Scientist: The target is a flavin reductase family protein from Leifsonia: MKAVRPLAEERLSPANGVTHVAVRPKVLYTGTPVFLVATENDEGTFNLAPASSYWALGQMMVLGIESDGQTIENLTRRADLTVNFASPELWSAVEVLAEVTGRNVVPDAKADRYRYVRDKFALAGLHPEASDLVVPPRVAECALQLEARARRLTTGIEPGYVIVEAEVVRVHADPRLLVDGTDRIDPQQWNPIIFSFRQYFQLGASLGARGSGEVDTVESDGPEAATTPGGAQ

The starting minibinder is: GLSQDQIQELYEQFNRPQFAEYNQEFPAVLVERMKELGKSYSQLSNDQIEEIFREFLEANGLGEEFEEMLEKVR

A model of the two together, with the target as the first chain:
Amino acid sequence: MKAVRPLAEERLSPANGVTHVAVRPKVLYTGTPVFLVATENDEGTFNLAPASSYWALGQMMVLGIESDGQTIENLTRRADLTVNFASPELWSAVEVLAEVTGRNVVPDAKADRYRYVRDKFALAGLHPEASDLVVPPRVAECALQLEARARRLTTGIEPGYVIVEAEVVRVHADPRLLVDGTDRIDPQQWNPIIFSFRQYFQLGASLGARGSGEVDTVESDGPEAATTPGGAQ
Amino acid sequence: GLSQDQIQELYEQFNRPQFAEYNQEFPAVLVERMKELGKSYSQLSNDQIEEIFREFLEANGLGEEFEEMLEKVR
């Protein structure tokens, strides 16, 4: 038996007053941006579906997408997609789309309990916009739009999701999102919908920047790559 | 009442530029009516969807335009 120094019951209360209980929450969605995925259906029309499981590094995105929906069915056959980030005023459109996200085939339930929708853009009051490099359209109302190609689809360990690794091939941004005269997104202008514990939020006030003082001047590949604006005020 | 295809055509007519001031408000109306009725979107009947459109467009002074939309989708 290893000797362990006794820990007094008072030793480890953090100064911020944090304590804990063990819990079993049914939902672990702690907060990610909401986006709309457009993909091409077999008949040449387009699907639109919301999702929120997102991260990115470099030019690659990683998405968590429900396995039983039209989005994955389309991506199994055609790699092209768009990813369109919704701002807070679009949250009701996102919610209406979430109600109809799924395959075009009606399940075994009674017909009056299930509604098949062929034009998801019209349902949500959103408009398709032709893409430059990929087949599916962008969503005109979304201020940040990514054209992408799926490079790998990986079935999750648990049933119900697919991991999509996609390469971003074109970025479209509302100029109001940009640091003036640059291709950088201004973090003070970026306000996506955040899906957190099954509720819709927006970003709160900025708390600070990584690397203090370089966030709003230069996009960096890492901390050492920052470009200083020459000391001007 | 309207068929499922006619309901989808109604959405398409409503999503045209002539309704640009209104078509982005309609999803919020749907969300509120789903809450009031205790129904998901899939549980709304075609008659309920038509009535939600009618009530919204009439409240905005667009009752004649709604009837014209109905004529086009019949």

Colleague: All structures and binding outcomes here are predicted rather than measured.

Scientist: The first design puts glutamate in place of Tyr41, which rests against target Val100, Arg115 and Leu123, and valine in place of Ile49, which touches Arg115. Does this enhance binding?

Colleague: No, predicted binding falls sharply, and no reliable bound arrangement emerges. Charge probably suits that partly hydrophobic patch poorly, though either substitution could be responsible.

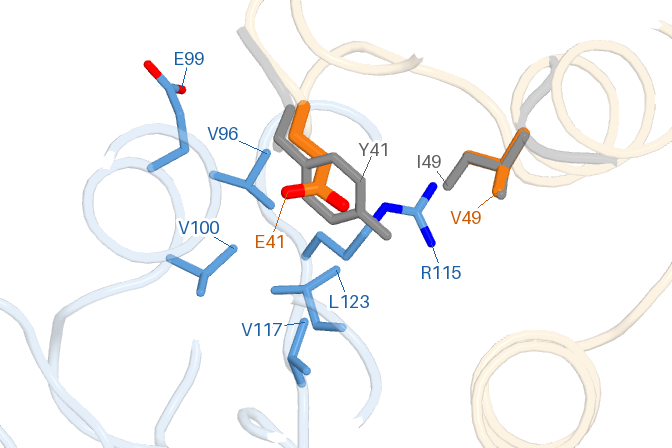
Glutamate for Tyr41 and valine for Ile49, overlaid on the earlier pose, with old side chains gray, new ones orange, and target residues, including Val100, Arg115 and Leu123, blue. Throughout, dashed lines are the polar contacts of just the one model drawn; some don't hold up in repeat predictions, and the text doesn't count them.

Scientist: Is serine in place of Asn23, which grazes target Gly125 and His127, a neutral change?

Colleague: No, it's predicted to be beneficial and carries forward. Serine also brushes target Ala124, while binder Met34 leaves target Glu99. Neither clearly explains the gain.

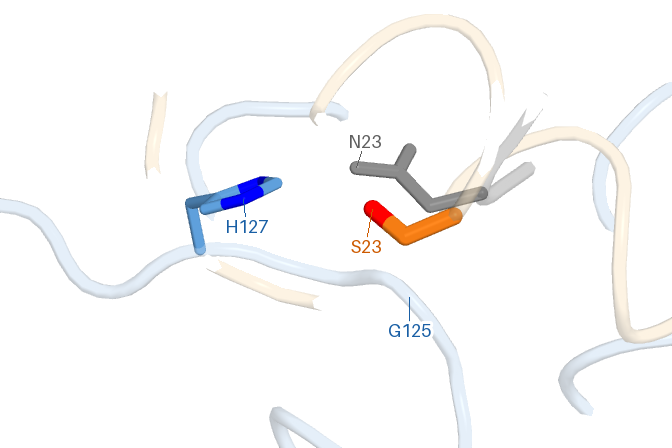
Serine for Asn23, with target Gly125 and His127.

Scientist: Tyr11 lies against target Ala122 and Leu123, and Ser40 skims target Glu99. Which direction does binding move with phenylalanine and aspartate in their respective places?

Colleague: Steeply downward, in the prediction. Phenylalanine keeps both contacts, but aspartate presses against Glu99. Charge repulsion is plausible, although the missing tyrosine hydroxyl may also matter.

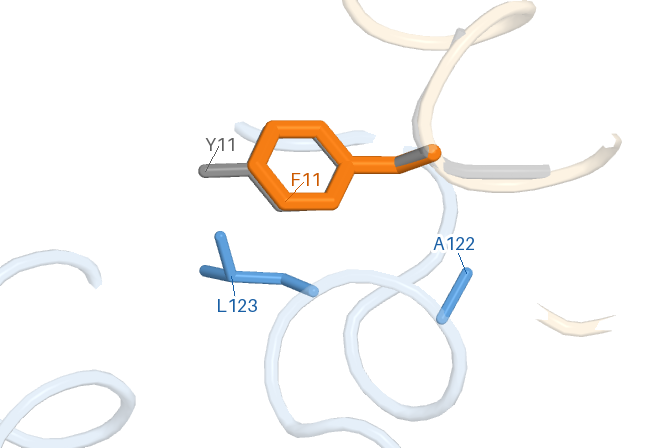
Phenylalanine for Tyr11, with target Ala122 and Leu123.

Scientist: Pro27 contacts target Ser92, Ala93 and Ala124, while binder Tyr41 now also reaches target Val96 and Glu99. Does leucine in place of Pro27, with phenylalanine in place of Tyr41, enhance binding?

Colleague: No, it reduces predicted binding. Both retain their partners, but binder Leu30 loses target Val96, and hydrogen bonds shift elsewhere. The bulkier leucine may reseat the second helix.

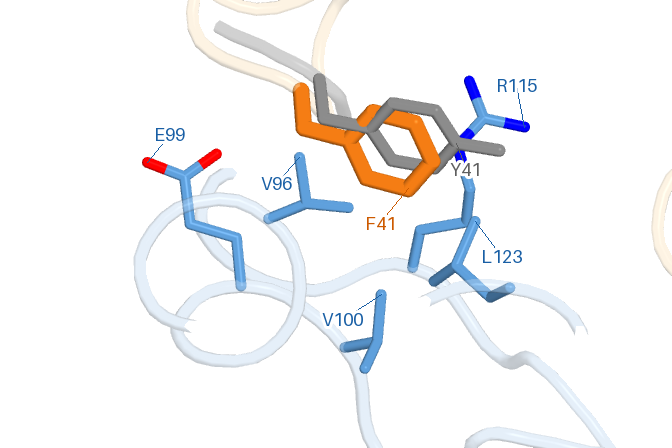
Phenylalanine for Tyr41, with target Val96, Glu99, Val100, Arg115 and Leu123.

Scientist: Take asparagine in place of Asp5, which salt-bridges target Arg118, and lysine in place of Tyr11, against target Ala122 and Leu123. Is that neutral?

Colleague: No, it's predicted to be very detrimental, leaving no dependable docking. Removing a charge pair while bringing lysine to a nonpolar patch could hurt twice.

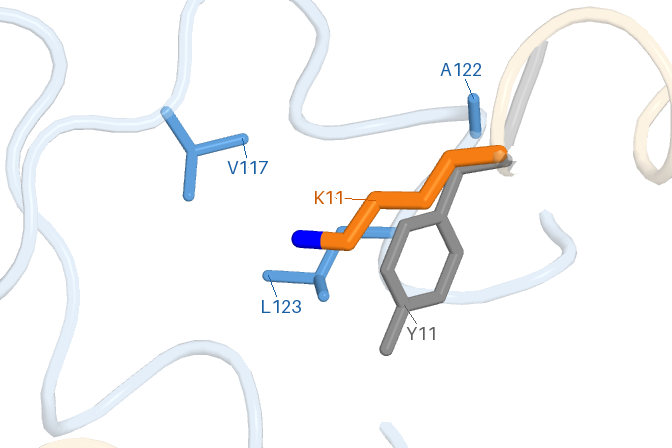
Lysine for Tyr11, overlaid on the earlier pose, with target Val117, Ala122 and Leu123.

Scientist: Asn15, in the first helix, touches target Ala122 and Gly125 and hydrogen-bonds to His127 and the Leu126 backbone. Where does binding go with serine in its place?

Colleague: Downward, as modelled. Only the Ala122 contact survives. Serine is probably too short to bridge the groups that asparagine's amide reaches.

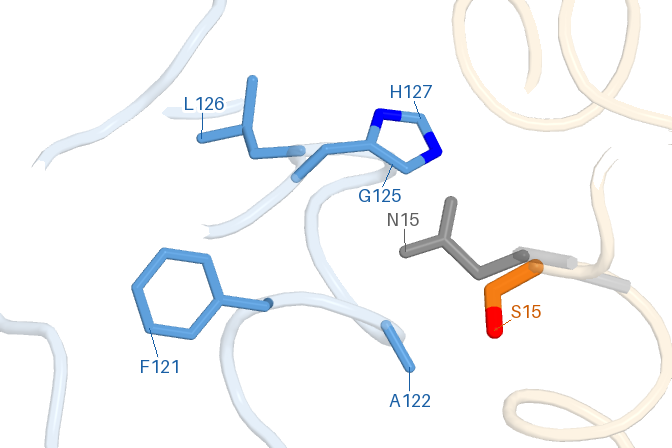
Serine for Asn15, with target Ala122, Gly125, Leu126 and His127.

Scientist: Consider isoleucine in place of Asp5, paired with target Arg118, and phenylalanine in place of Leu44, whose backbone hydrogen-bonds to target Arg115. Do they enhance binding?

Colleague: No, predicted binding is essentially unaltered, so neither stays. The backbone bond persists, needing no particular side chain. The salt bridge disappears, suggesting that it is dispensable.

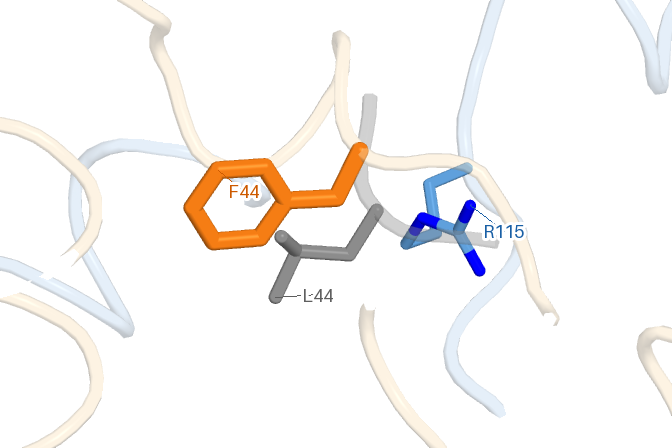
Phenylalanine for Leu44, with target Arg115.

Scientist: Glu9 grazes target Arg118, and Gln24 hydrogen-bonds to target Glu141. Is aspartate in place of Glu9, with methionine in place of Gln24, neutral?

Colleague: No, the pair is computed to be beneficial and joins Ser23 in the best design so far. Asp9 forms a salt bridge with Arg118, while Met24 trades the hydrogen bond for hydrophobic contact with target Leu90. Either could supply the gain.

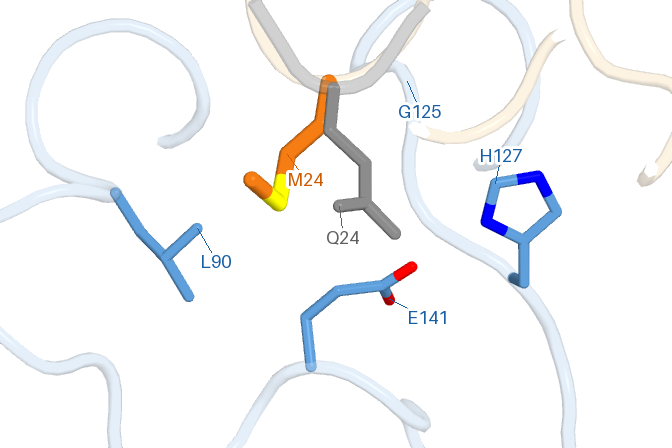
Methionine for Gln24, with target Leu90 and Glu141.

Scientist: Gln8 lies along target Tyr116, Val117 and Arg118, hydrogen-bonding to that stretch's backbone, and Val31 meets target Ser92 and Glu95. Which way does binding move with methionine in place of Gln8 and glutamine in place of Val31?

Colleague: Far downward, by prediction. Gln31 gains a hydrogen bond to Ser92, but Met8 only nestles against the target loop. Losing the amide's bonds to that backbone is a likely cost.

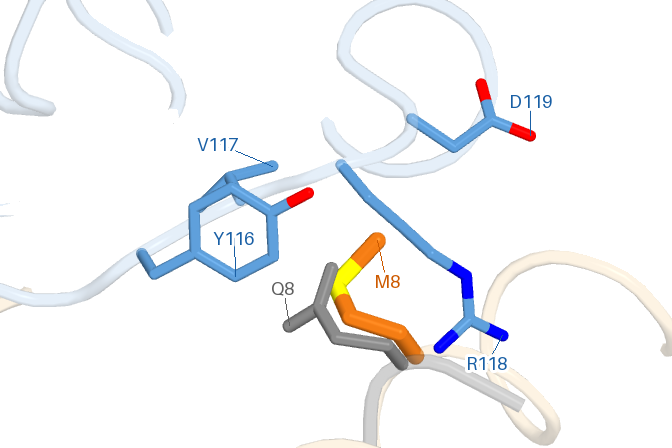
Methionine for Gln8, with target Tyr116 through Asp119.

Scientist: Gln4 hydrogen-bonds to target Arg115, and Glu12 salt-bridges target Arg118 near Asp119. Does arginine in place of Gln4, with tyrosine in place of Glu12, enhance binding?

Colleague: No, it greatly reduces predicted binding, and the binder's placement becomes uncertain. Adding positive charge and removing negative charge probably suits this arginine-rich loop badly.

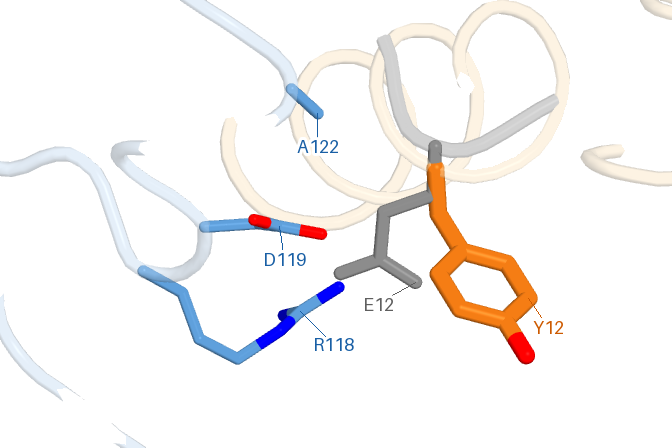
Tyrosine for Glu12, with target Arg118, Asp119 and Ala122.

Scientist: What about phenylalanine in place of Gln8, that partner of the target backbone, and isoleucine in place of Tyr41, against target Glu99, Val100, Arg115 and Leu123? Is that neutral?

Colleague: No, it's strongly detrimental in the model. Phe8 stays against the loop without the hydrogen bonds. Ile41 gains a backbone bond to Arg115 but stops packing against it and Leu123. Both losses may contribute.

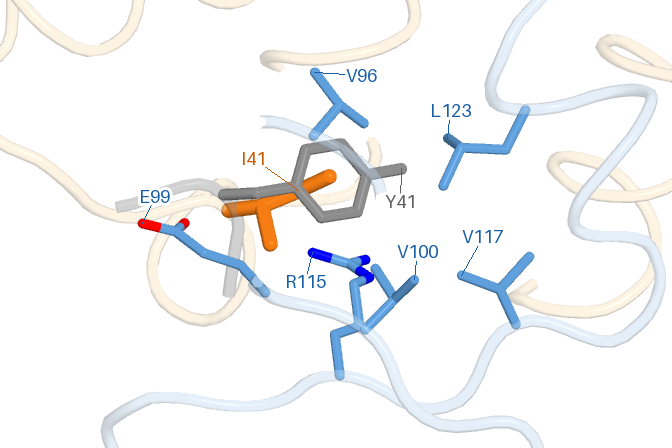
Isoleucine for Tyr41, with target Glu99, Val100, Arg115 and Leu123.

Scientist: Which direction does binding take with proline in place of Ser40, the loop residue skimming target Glu99?

Colleague: Downward, the prediction says. The contact remains marginal and offers no explanation. Proline may constrain the loop carrying binder Tyr41.

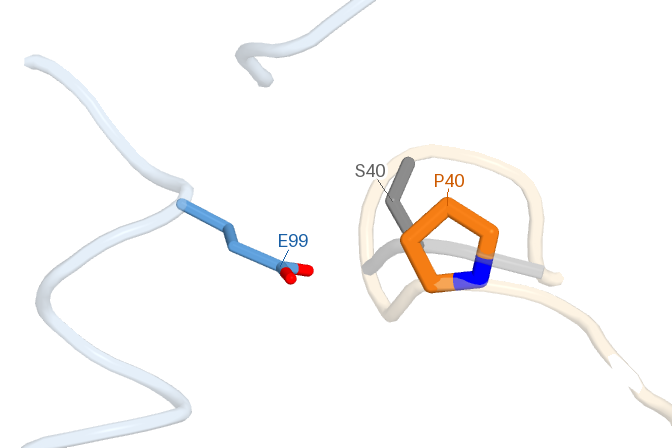
Proline for Ser40, with target Glu99.

Scientist: Does binding improve with tryptophan in place of Gln4, bonded to target Arg115, and glycine in place of Tyr41, on the patch around target Val100?

Colleague: No, modelled binding weakens. Trp4 leans on Arg115 and bonds to the target Tyr116 backbone, but Gly41 merely brushes target Glu99. The lost ring probably outweighs whatever tryptophan adds.

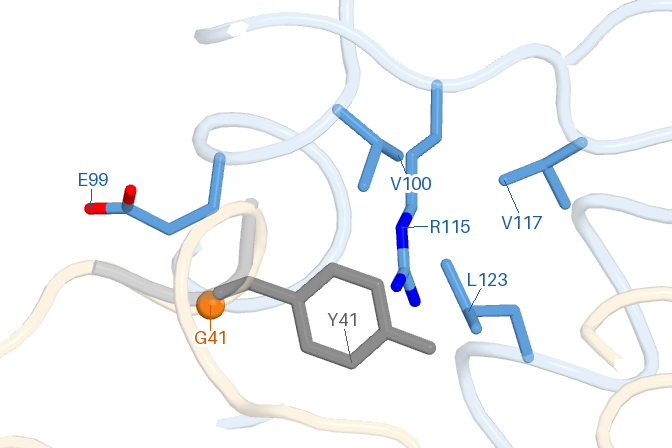
Glycine for Tyr41, with target Glu99, Val100, Arg115 and Leu123.

Scientist: Is lysine in place of Ser45, a loop residue scarcely reaching target Arg115, neutral?

Colleague: Yes, about neutral in the prediction, and serine stays. Lysine hardly meets Arg115 either, so its charge can presumably point into solvent.

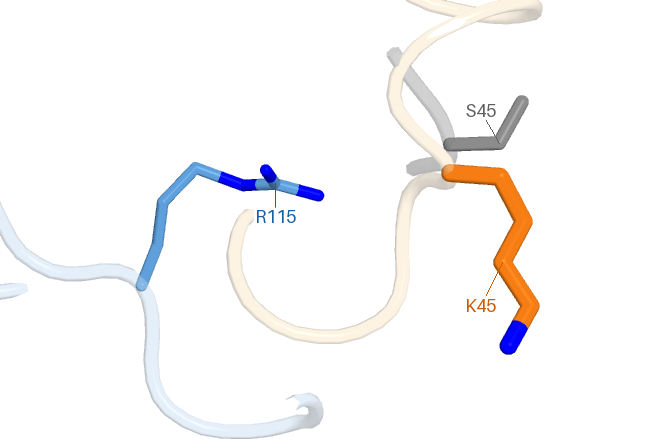
Lysine for Ser45, with target Arg115.

Scientist: Where does binding move with arginine in place of Gln4, target Arg115's partner, and serine in place of Ala20, which grazes target His127?

Colleague: Sharply downward, as computed. Ser20 remains peripheral, while Arg4 leaves Arg115 for target Asn104 and Tyr116. Both designs with Arg4 fare badly, suggesting charge repulsion, though neither isolates it.

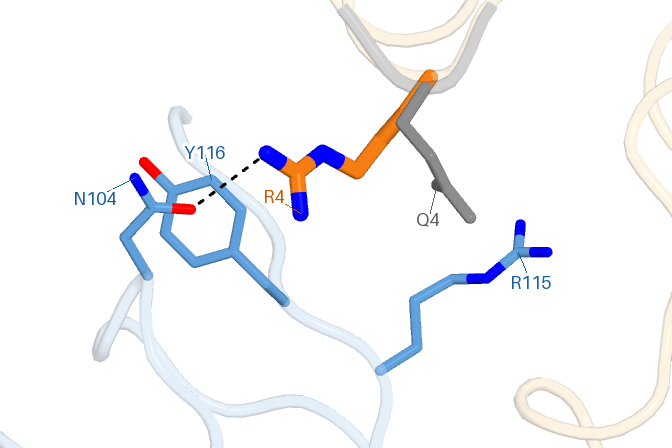
Arginine for Gln4, with target Asn104, Arg115 and Tyr116.

Scientist: Ala28 lightly touches target Ser92, as Ser45 does target Arg115. Does valine in place of Ala28, with asparagine in place of Ser45, enhance binding?

Colleague: No, predicted binding drops greatly. Val28 stays marginal and Asn45 has no consistent partner, which explains little. Binder Tyr11 and Asn15 both lose target Ala122, hinting at a wider shift.

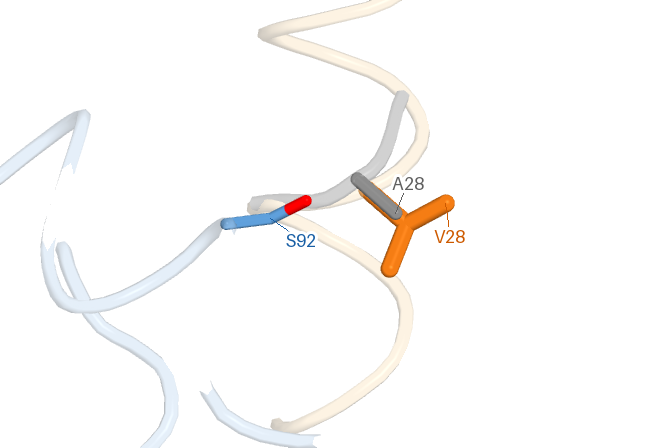
Valine for Ala28, with target Ser92.

Scientist: Is it neutral to put aspartate in place of Gln4, bonded to target Arg115, and arginine in place of Ala20, just reaching target His127?

Colleague: No, it's predicted to be beneficial, and both are kept. Arg20 lies against His127, Asp4 only brushes target Tyr116, and binder Tyr41 gains a backbone bond to Arg115. Arginine's reach may help, as may negative charge near the basic loop.

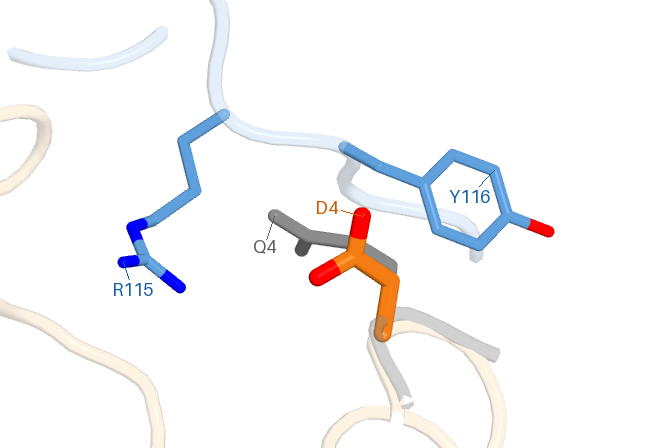
Aspartate for Gln4, with target Arg115 and Tyr116.

Scientist: Glu12 pairs with target Arg118 beside Asp119, and Ser23 skims target Ala124, Gly125 and His127. Which way does binding go with arginine in place of Glu12 and proline in place of Ser23?

Colleague: Downward, in the model. Arg12 pairs with Asp119 but approaches the like-charged Arg118, and binder Asn15 loses its backbone bond to His127. Repulsion could be responsible, or Pro23, still peripheral, may disturb the second helix.

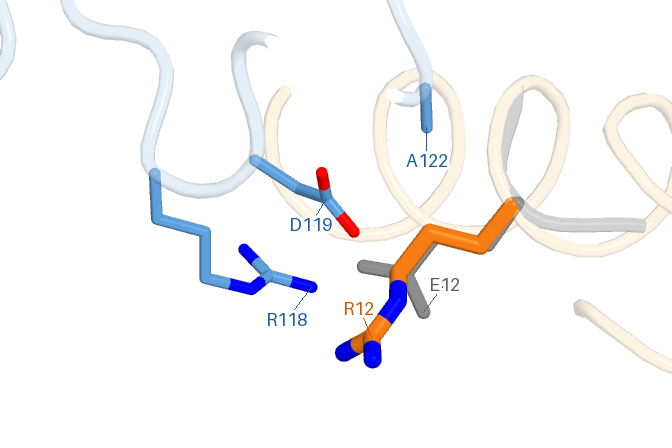
Arginine for Glu12, with target Arg118, Asp119 and Ala122.

Scientist: Which design is best overall?

Colleague: The one carrying Asp4, Asp9, Arg20, Ser23 and Met24. Its interface is confidently modelled, and it is predicted to bind far better than the start: GLSDDQIQDLYEQFNRPQFREYSMEFPAVLVERMKELGKSYSQLSNDQIEEIFREFLEANGLGEEFEEMLEKVR

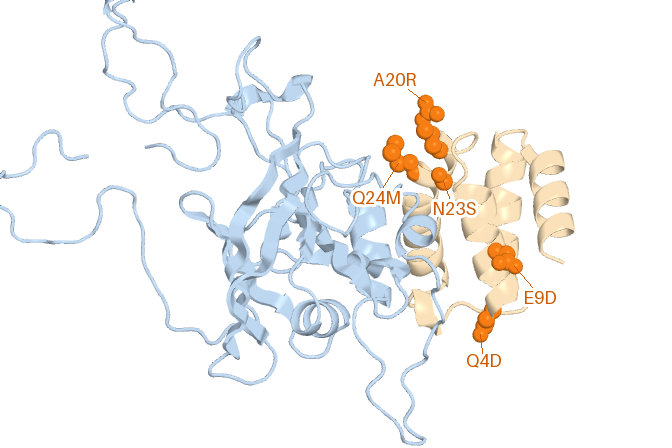
The final complex, with the target pale blue, the binder pale orange and side chains differing from the start as orange spheres.

Scientist: What does this target want from a binder?

Colleague: The predictions favor an acidic first helix facing the target loop that carries Arg115 and Arg118, with aspartates at binder positions 4 and 9 and glutamate at 12, although Asp5 seems replaceable. They favor amides at 8 and 15 to hydrogen-bond with the target backbone, and tyrosines at 11 and 41 to cover the surface around target Ala122, Leu123 and Val100. On the second helix, they favor serine at 23, arginine at 20 against target His127, and hydrophobic methionine at 24 against target Leu90. Among these, only Asn15 and Ser23 have support from single substitutions.

They disfavor positive charge at binder positions 4, 11 and 12, nonpolar residues at 8, loss of the ring at 41, and proline or aspartate at 40. Extra bulk at 27 or 28 also looks risky. Apart from proline at 40, those warnings rest on paired substitutions.